User: What surface does this minibinder cover on its target, a GNAT family acetyltransferase from Peptoniphilaceae?

Target: MVLASVSDICDIADIIMDCSIGQDYYPSQAILNNKLKEGIRRKEVWICKDNNIIIGVLWVMKKGMFGSYPYLHIIAVKEGWRFNGVGSKMMKYLHDNIVSTDSDFLLKKLFLLVNTDNKSAIKFYEKFEYMEICEIDSLFRKGKKERLMIKKFFKS

Starting binder: QKIAELLLFIGKNAEYKNDPEILKEAIKILRKIKKAFEKKGILDHDLKKAINEIIKILEKFLKELSQ

This is the structural model for those sequences.
């Protein structure tokens, strides 16, 4: 996996907007493209490729939760490569290479938000030891609930 | 919604610092989250401090709007 560059924005945005998470969080591709430019500048957007094709996107905001904690914003796999372990490989890279080596991690806690209707994503995060904290009503979309989840990375 | 942006993108010039209803709702959500951490026994000192500082910033914005 490598850091994304600005030249990757169109391919990354297509993957994100093809997923329910992108459609849930971004009202247009123009808004997503602007946010991606910021995330790429901050070195928060990672990609994986298969034969020079971008097939996976990992977007982690280093101080995106409570102003202090890393926040997993988006993990997305290109259609046609889903259910082939790409998501698991990206999650392992996040935990083993990004979290473990980044001196900017405060207290080794990683947060995410997931739509409560997305049961497959919730099962995926639980497999990687994310734990529910609470549900928040209408945080991103009216009438939709988001589950706040946490993973801790060191023995406490 | 704009409340999610306040939770995720804290800064002195937060885009919605001039909307008292958004500020009040964000504070309410942050207090609910803090109580949920406490109930699960995972509200450590640093997490409590981080959440309380955001609440203090939002309350300061509310106070400035009343002047």
């Amino acid at each position: 996996m490598v850091l994304a560059s600005v030249s990757d924005i169109c391919d990354i945005a297509d993957i994100i907007m093809d997923c329910s998470i992108g459609q849930d969080y971004y009202p247009s591709q123009a808004i997503l493209n602007n946010k991606l430019k910021e995330g790429i500048r901050r070195k928060e957007v990672w990609i994986c490729k298969d034969n020079n094709i971008i097939i996976g996107v990992l977007w982690v905001m280093k101080k995106g939760m409570f102003g202090s904690y890393p926040y997993l914003h988006i993990i997305a796999v290109k259609e046609g490569w889903r259910f082939n372990g790409v998501g698991s490989k990206m999650m392992k890279y996040l935990h083993d290479n990004i979290v473990s080596t980044d001196s900017d991690f405060l207290l080794k806690k990683l947060f995410l938000l997931v739509n409560t209707d997305n049961k497959s994503a919730i099962k995926f995060y639980e497999k990687f030891e994310y734990m529910e904290i609470c549900e928040i009503d209408s945080l991103f979309r009216k009438g939709k609930k988001e589950r706040l989840m946490i993973k801790k990375f060191f023995k406490s | 919604q704009k409340i999610a942006e306040l939770l995720l993108f804290i800064g002195k010039n937060a885009e919605y610092k001039n909307d008292p209803e958004i500020l009040k709702e964000a504070i309410k959500i942050l207090r609910k989250i803090k109580k949920a951490f406490e109930k699960k026994g995972i509200l450590d000192h640093d997490l409590k401090k981080a959440i309380n500082e955001i609440i203090k910033i939002l309350e300061k914005f509310l106070k400035e709007l009343s002047q």

Model: It covers a largely hydrophobic patch: the target's Phe66 loop, the strands bearing Phe111, Ile133 and Ile136, and the loop holding Leu139 and Phe140. All structures and binding outcomes here are computed predictions, not observations.

Changes are made to the parent, the best binder so far, and the contact partners named belong to the target.

User: What do L8M, E25R, F37L and A50V do?

Model: Binder Leu8 touches Tyr71 and Phe140, and Phe37 touches Phe66, Phe111 and Ile133. Ala50 grazes the Phe66 loop, while Glu25 has no steady partner. The candidate ranks better and becomes the parent.

Met8 meets Gly64 and Tyr71 and forms a backbone hydrogen bond with Gly67. Arg25 bonds to the Asp137 and Ser138 backbones, Val50 rests on Phe66, Ser68 and Tyr69, and Leu37 keeps only Ile133. A closer fit around the loop may help, though no change is isolated.

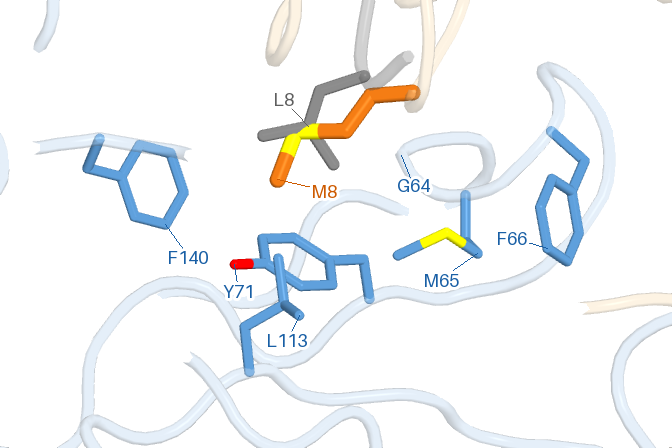
L8M near target Gly64 and Tyr71, with the old side chain gray, the new orange and the target blue. These views use one predicted model apiece and draw its polar contacts as dashes; the discussion ignores those that don't recur across predictions.

User: And L7I with I10P?

Model: Binder Leu7 only brushes Phe66 and Leu139, and Ile10 makes no lasting contact. The result is a better predicted binder, and both changes carry forward. Ile7 lies against Phe66 and bonds to it backbone to backbone, while Pro10 meets Phe66 and Gly67. Proline's rigid ring may steady the binder beside this loop.

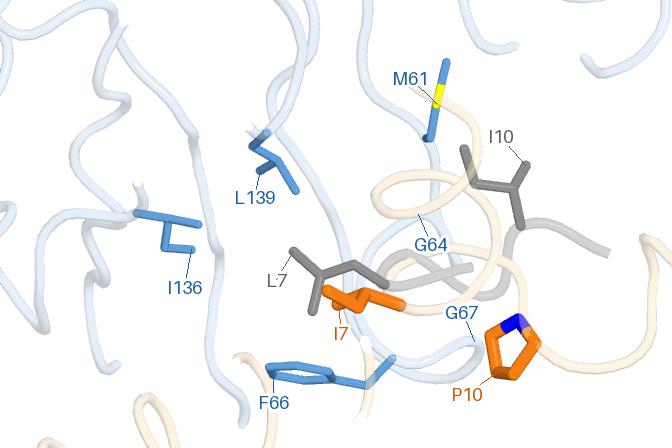
L7I and I10P beside target Phe66 and Gly67.

User: What about I7V, L37Y, K40R and I42W?

Model: Binder Ile7 holds Phe66, Leu37 touches Ile133, Lys40 lies along Met131 to Ile133, and Ile42 meets Met131 and Lys152. This ranks worse, so the parent stays. Trp42 adds Ile133 and Ile150, and Tyr37 keeps Ile133, but Val7 loses its backbone bond and Arg40 retains only a bond to Glu132. Those losses may outweigh the added packing.

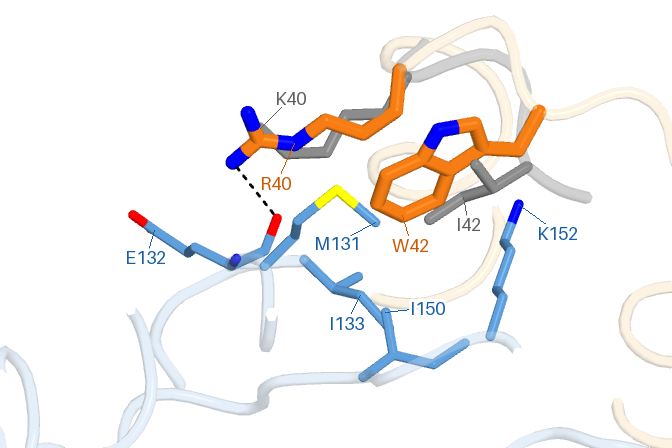
I42W and K40R near target Met131, Glu132 and Ile150.

User: How do F9Q, P10L, L30M and L47F fare?

Model: Binder Phe9 covers Met61 and Gly64. Pro10, Leu30 and Leu47 surround Phe66, with Leu47 also hydrogen-bonding to Tyr69. The candidate is a far poorer predicted binder. Gln9 finds no steady partner, and although the other three still pack, the Tyr69 bond and Ile7's bond to Phe66 vanish. Bulkier side chains may displace the loop.

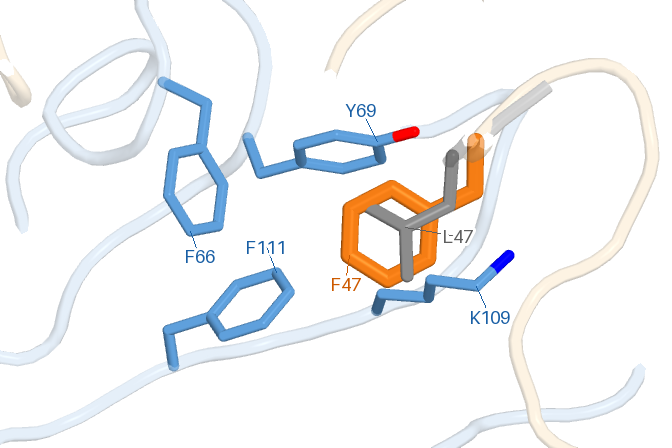
L47F among target Phe66, Tyr69, Lys109 and Phe111.

User: What happens with M8F, K32L and K40V?

Model: Binder Met8 touches Gly64, Met65, Tyr71 and Phe140, while Lys32 and Lys40 bond to the Glu135 and Glu132 backbones. The combination ranks worse. Phe8 trades Gly64 and Tyr71 for Leu113, Leu32 meets Cys134, and Val40 hardly reaches the target. Leucine and valine side chains cannot donate hydrogen bonds, which probably contributes.

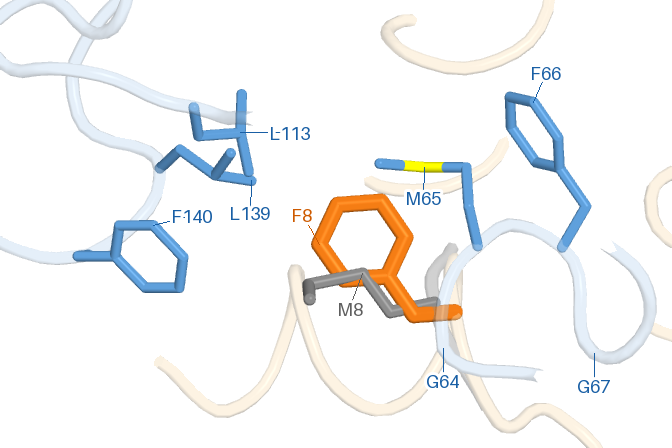
M8F near target Met65, Leu113 and Phe140.

User: And L30K, K40R and I51V?

Model: Binder Leu30 and Ile51 flank Phe66, and Lys40 bonds to Glu132. This is a poorer predicted binder. Arg40 adds a bond to Ile133, and Lys30 and Val51 still reach Phe66, but Ile7 lets go of it. A charge and a smaller side chain may suit that ring less well.

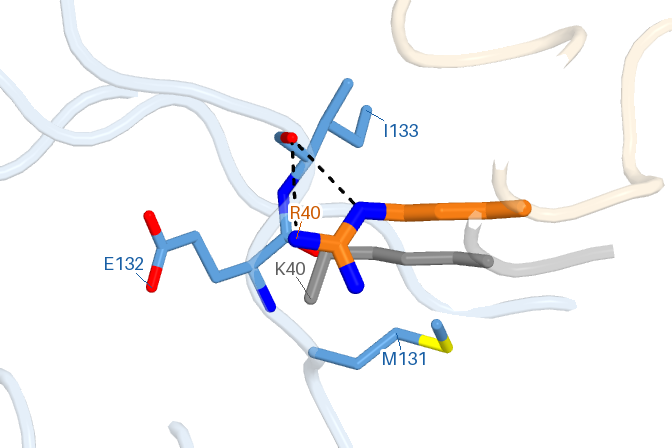
K40R along target Met131, Glu132 and Ile133.

User: What of E5Q with H45K?

Model: Neither Glu5 nor His45 of the binder has a steady partner. The candidate ranks about the same, and the parent stands. The replacements also stay clear of the target, which probably explains the tie.

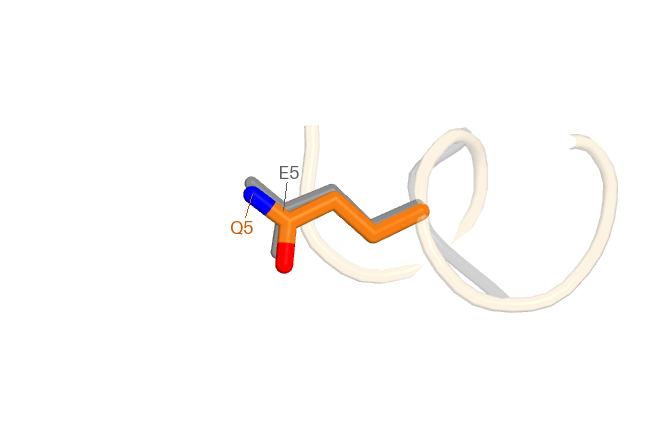
E5Q, with no target residue near enough to draw.

User: How about Q1S, F9E and I54N?

Model: Binder Gln1 bonds to Leu139, Phe9 covers Met61 and Gly64, and Ile54 touches Phe66. The ranking barely moves, so nothing carries forward. Ser1 keeps a Leu139 bond and adds Phe140, and Asn54 bonds to Phe66's backbone, but Glu9 only skims the surface and Pro10 loses its packing. Gains and losses may cancel.

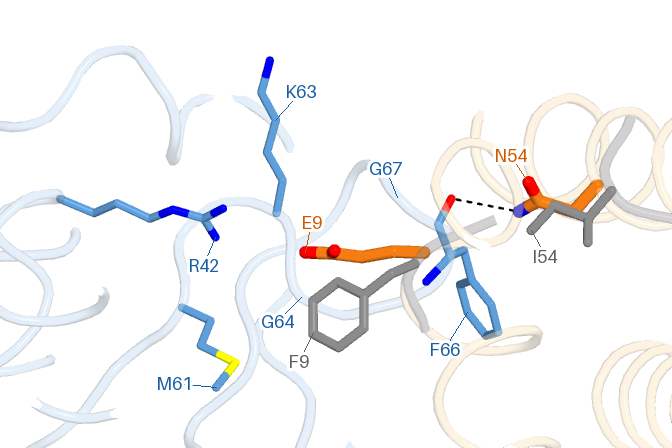
F9E and I54N near target Met61, Gly64 and Phe66.

User: And Q1M with A36Y?

Model: Binder Gln1 has its Leu139 bond, and Ala36 sits on Ile133 and Cys134. This ranks roughly level with the parent, which stays. Met1 exchanges the bond for contact with Phe140, while Tyr36 finds no new partners, so its bulk seems to add little.

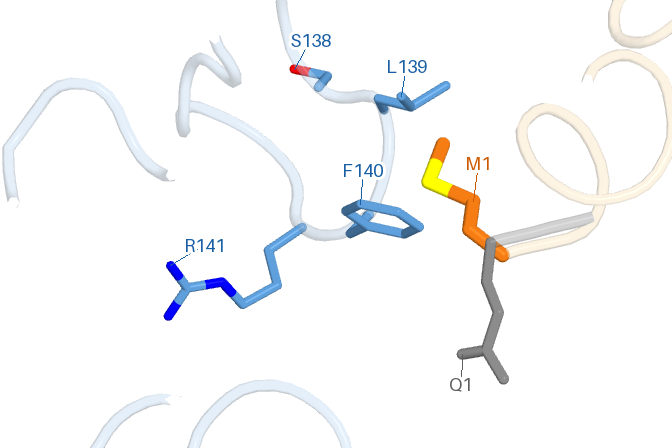
Q1M beside target Leu139 and Phe140.

User: What do Q1K, D46A and I51M give?

Model: Binder Gln1 bonds to Leu139, Asp46 grazes Tyr69, and Ile51 touches Phe66. They give a poorer predicted binder. The new residues make the same contacts, which leaves the drop unexplained.

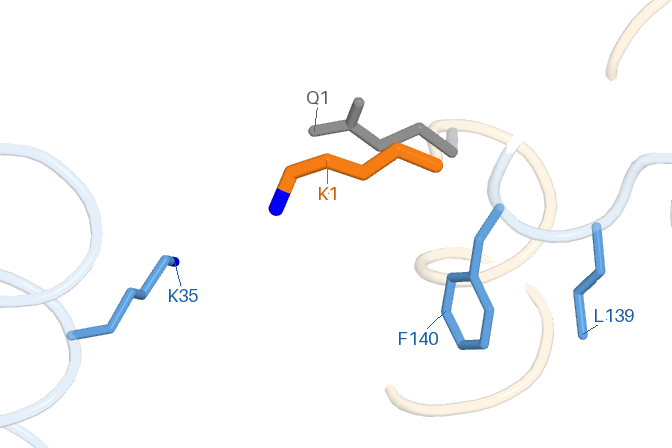
Q1K near target Lys35, Leu139 and Phe140.

User: What about Q1S, G11A and E53R?

Model: Of these binder residues only Gln1 has a steady partner, Leu139. The candidate ranks better and takes over as parent. Ser1 bonds to Leu139 and touches Phe140, while Ala11 and Arg53 stay off the target. Alanine may stabilize its helix better than glycine, but credit is uncertain, and Q1S also appears in an earlier tie.

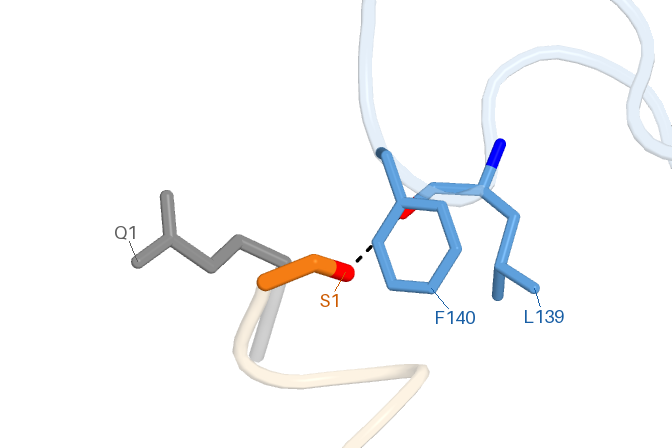
Q1S beside target Leu139 and Phe140.

User: How do R25L, L37F, D46N and V50A compare?

Model: Binder Arg25 bonds to Asp137, Leu37 touches Ile133, Asp46 brushes Tyr69, and Val50 rests on the Phe66 loop. This ranks worse than the new parent. Phe37 regains Phe66 and Phe111, and Asn46 stays peripheral, but Leu25 loses the bond and Ala50 scarcely reaches the loop. Pro10 also disengages, suggesting a looser hold there.

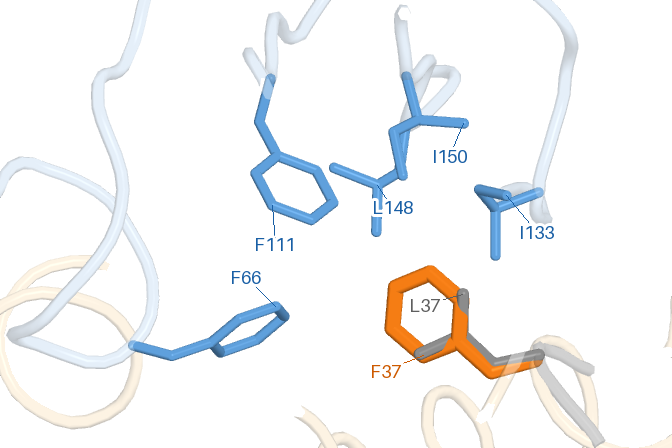
L37F among target Phe66, Phe111 and Ile133.

User: And F9E, L37F, V50I and I54N?

Model: Binder Phe9 covers Met61 and Gly64, Leu37 meets Ile133, and Val50 and Ile54 touch Phe66. The outcome is a poorer predicted binder. Phe37 adds Phe111 and Ile150, and Asn54 bonds to Phe66, but Glu9 makes only glancing contact, and Ile50 and Pro10 lose Phe66. Since F9E and I54N appear in a tie, crowding at positions 37 and 50 is a plausible cause.

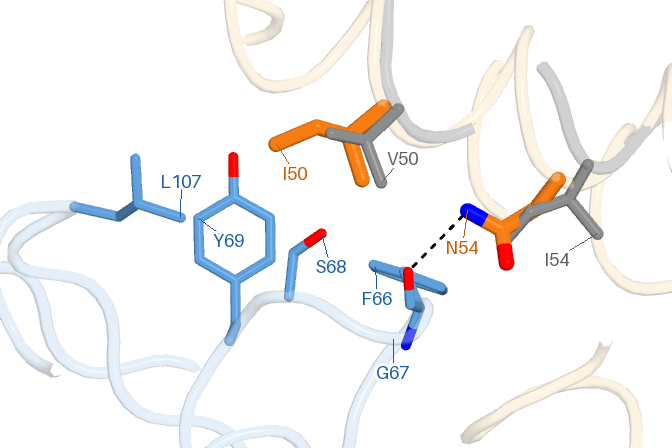
V50I and I54N beside target Phe66, Ser68 and Tyr69.

User: What happens with M8V and F9E?

Model: Binder Met8 touches Met65 and Tyr71 and bonds to Gly67, next to Phe9 on Met61 and Gly64. The pair ranks worse. Glu9 keeps Met61 and bonds to Gly64, but Val8 retains only Tyr71. Short, branched valine probably lacks methionine's reach.

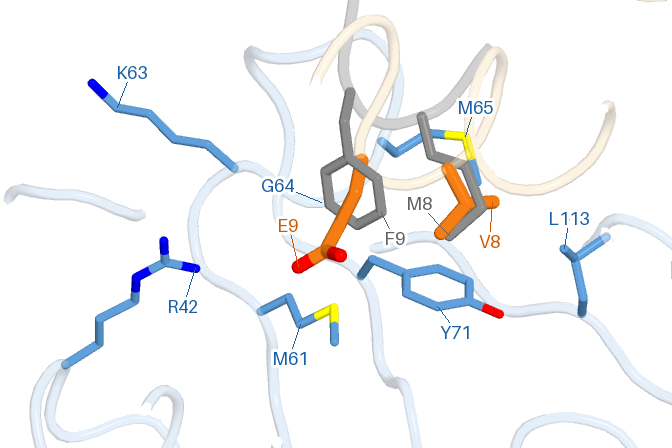
M8V and F9E near target Met61, Met65 and Tyr71.

User: What of K32R, I51F and I54L?

Model: Binder Lys32 bonds to Glu135, and both isoleucines touch Phe66. This candidate is a poorer predicted binder. The replacements preserve those contacts, yet Leu47 loses Phe66 and Phe111, perhaps pushed aside by the larger Phe51.

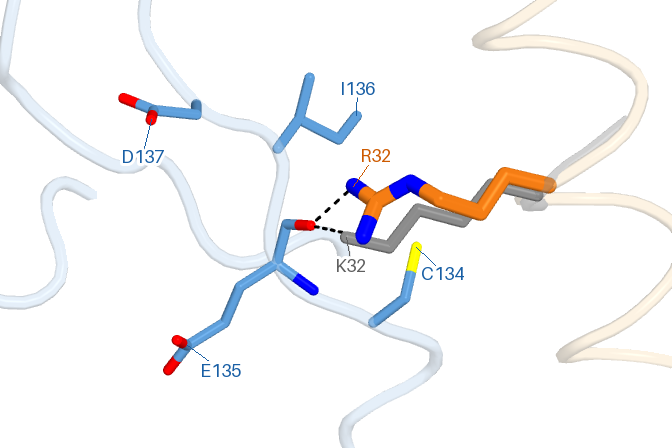
K32R beside target Glu135 and Ile136.

User: And I7N, L30Y, A36W and D46M?

Model: Binder Ile7 and Leu30 touch Phe66, Ala36 sits on Ile133, and Asp46 grazes Tyr69. The set ranks worse. Trp36 adds Cys134, Tyr30 keeps Phe66 and Met46 remains marginal, but Asn7 detaches and Met8 loses its Gly67 bond. Losing backbone bonds to the loop is a likely cost.

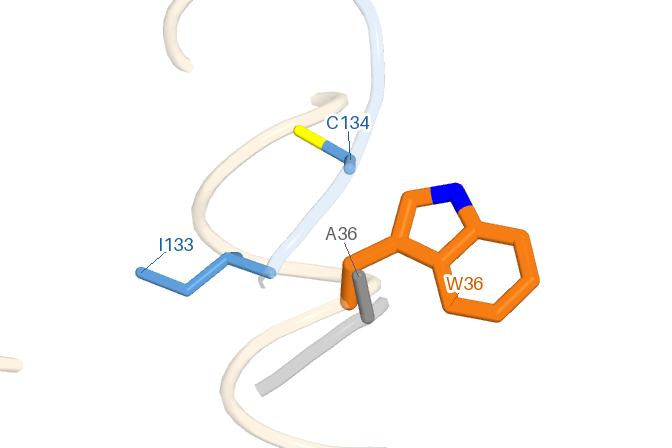
A36W over target Ile133 and Cys134.

User: Which design comes out best, and what does this target want?

Model: The best carries Q1S, L7I, L8M, I10P, G11A, E25R, F37L, A50V and E53R. It is a far better predicted binder than the start, with a confidently modelled interface.

Final binder: SKIAELIMFPAKNAEYKNDPEILKRAIKILRKIKKALEKKGILDHDLKKVINRIIKILEKFLKELSQ

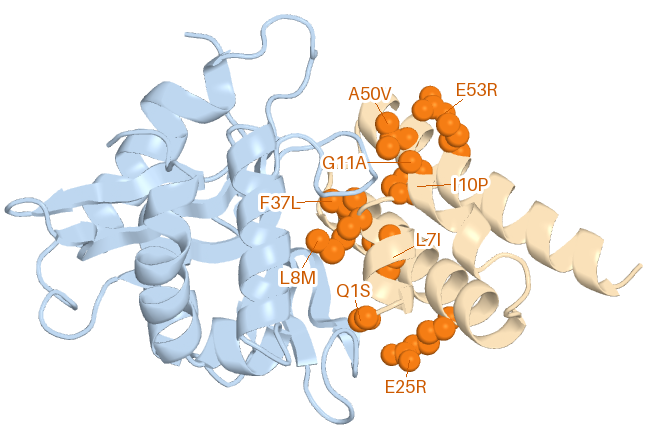
The final complex, with the target pale blue, the binder pale orange and changed side chains as orange spheres.

The predictions favor enclosing target Phe66 with moderately sized aliphatic side chains: binder Ile7, Pro10, Leu30, Ile33, Leu47, Val50, Ile51 and Ile54. Backbone bonds from Ile7, Leu47 and the long, flexible Met8 secure the same loop. Around this core they favor long basic residues, with binder Arg25, Lys32 and Lys40 bonding to the target backbone, while Asp44 forms a salt bridge with target Lys109.

Binder positions 1, 5, 36 and 45 appear more tolerant. The predictions argue against aromatics at 8, 30, 37, 47 and 51, shortening 7, 8 or 50, and hydrophobic replacements for those three basic residues, though each lesson rests on changes made in groups.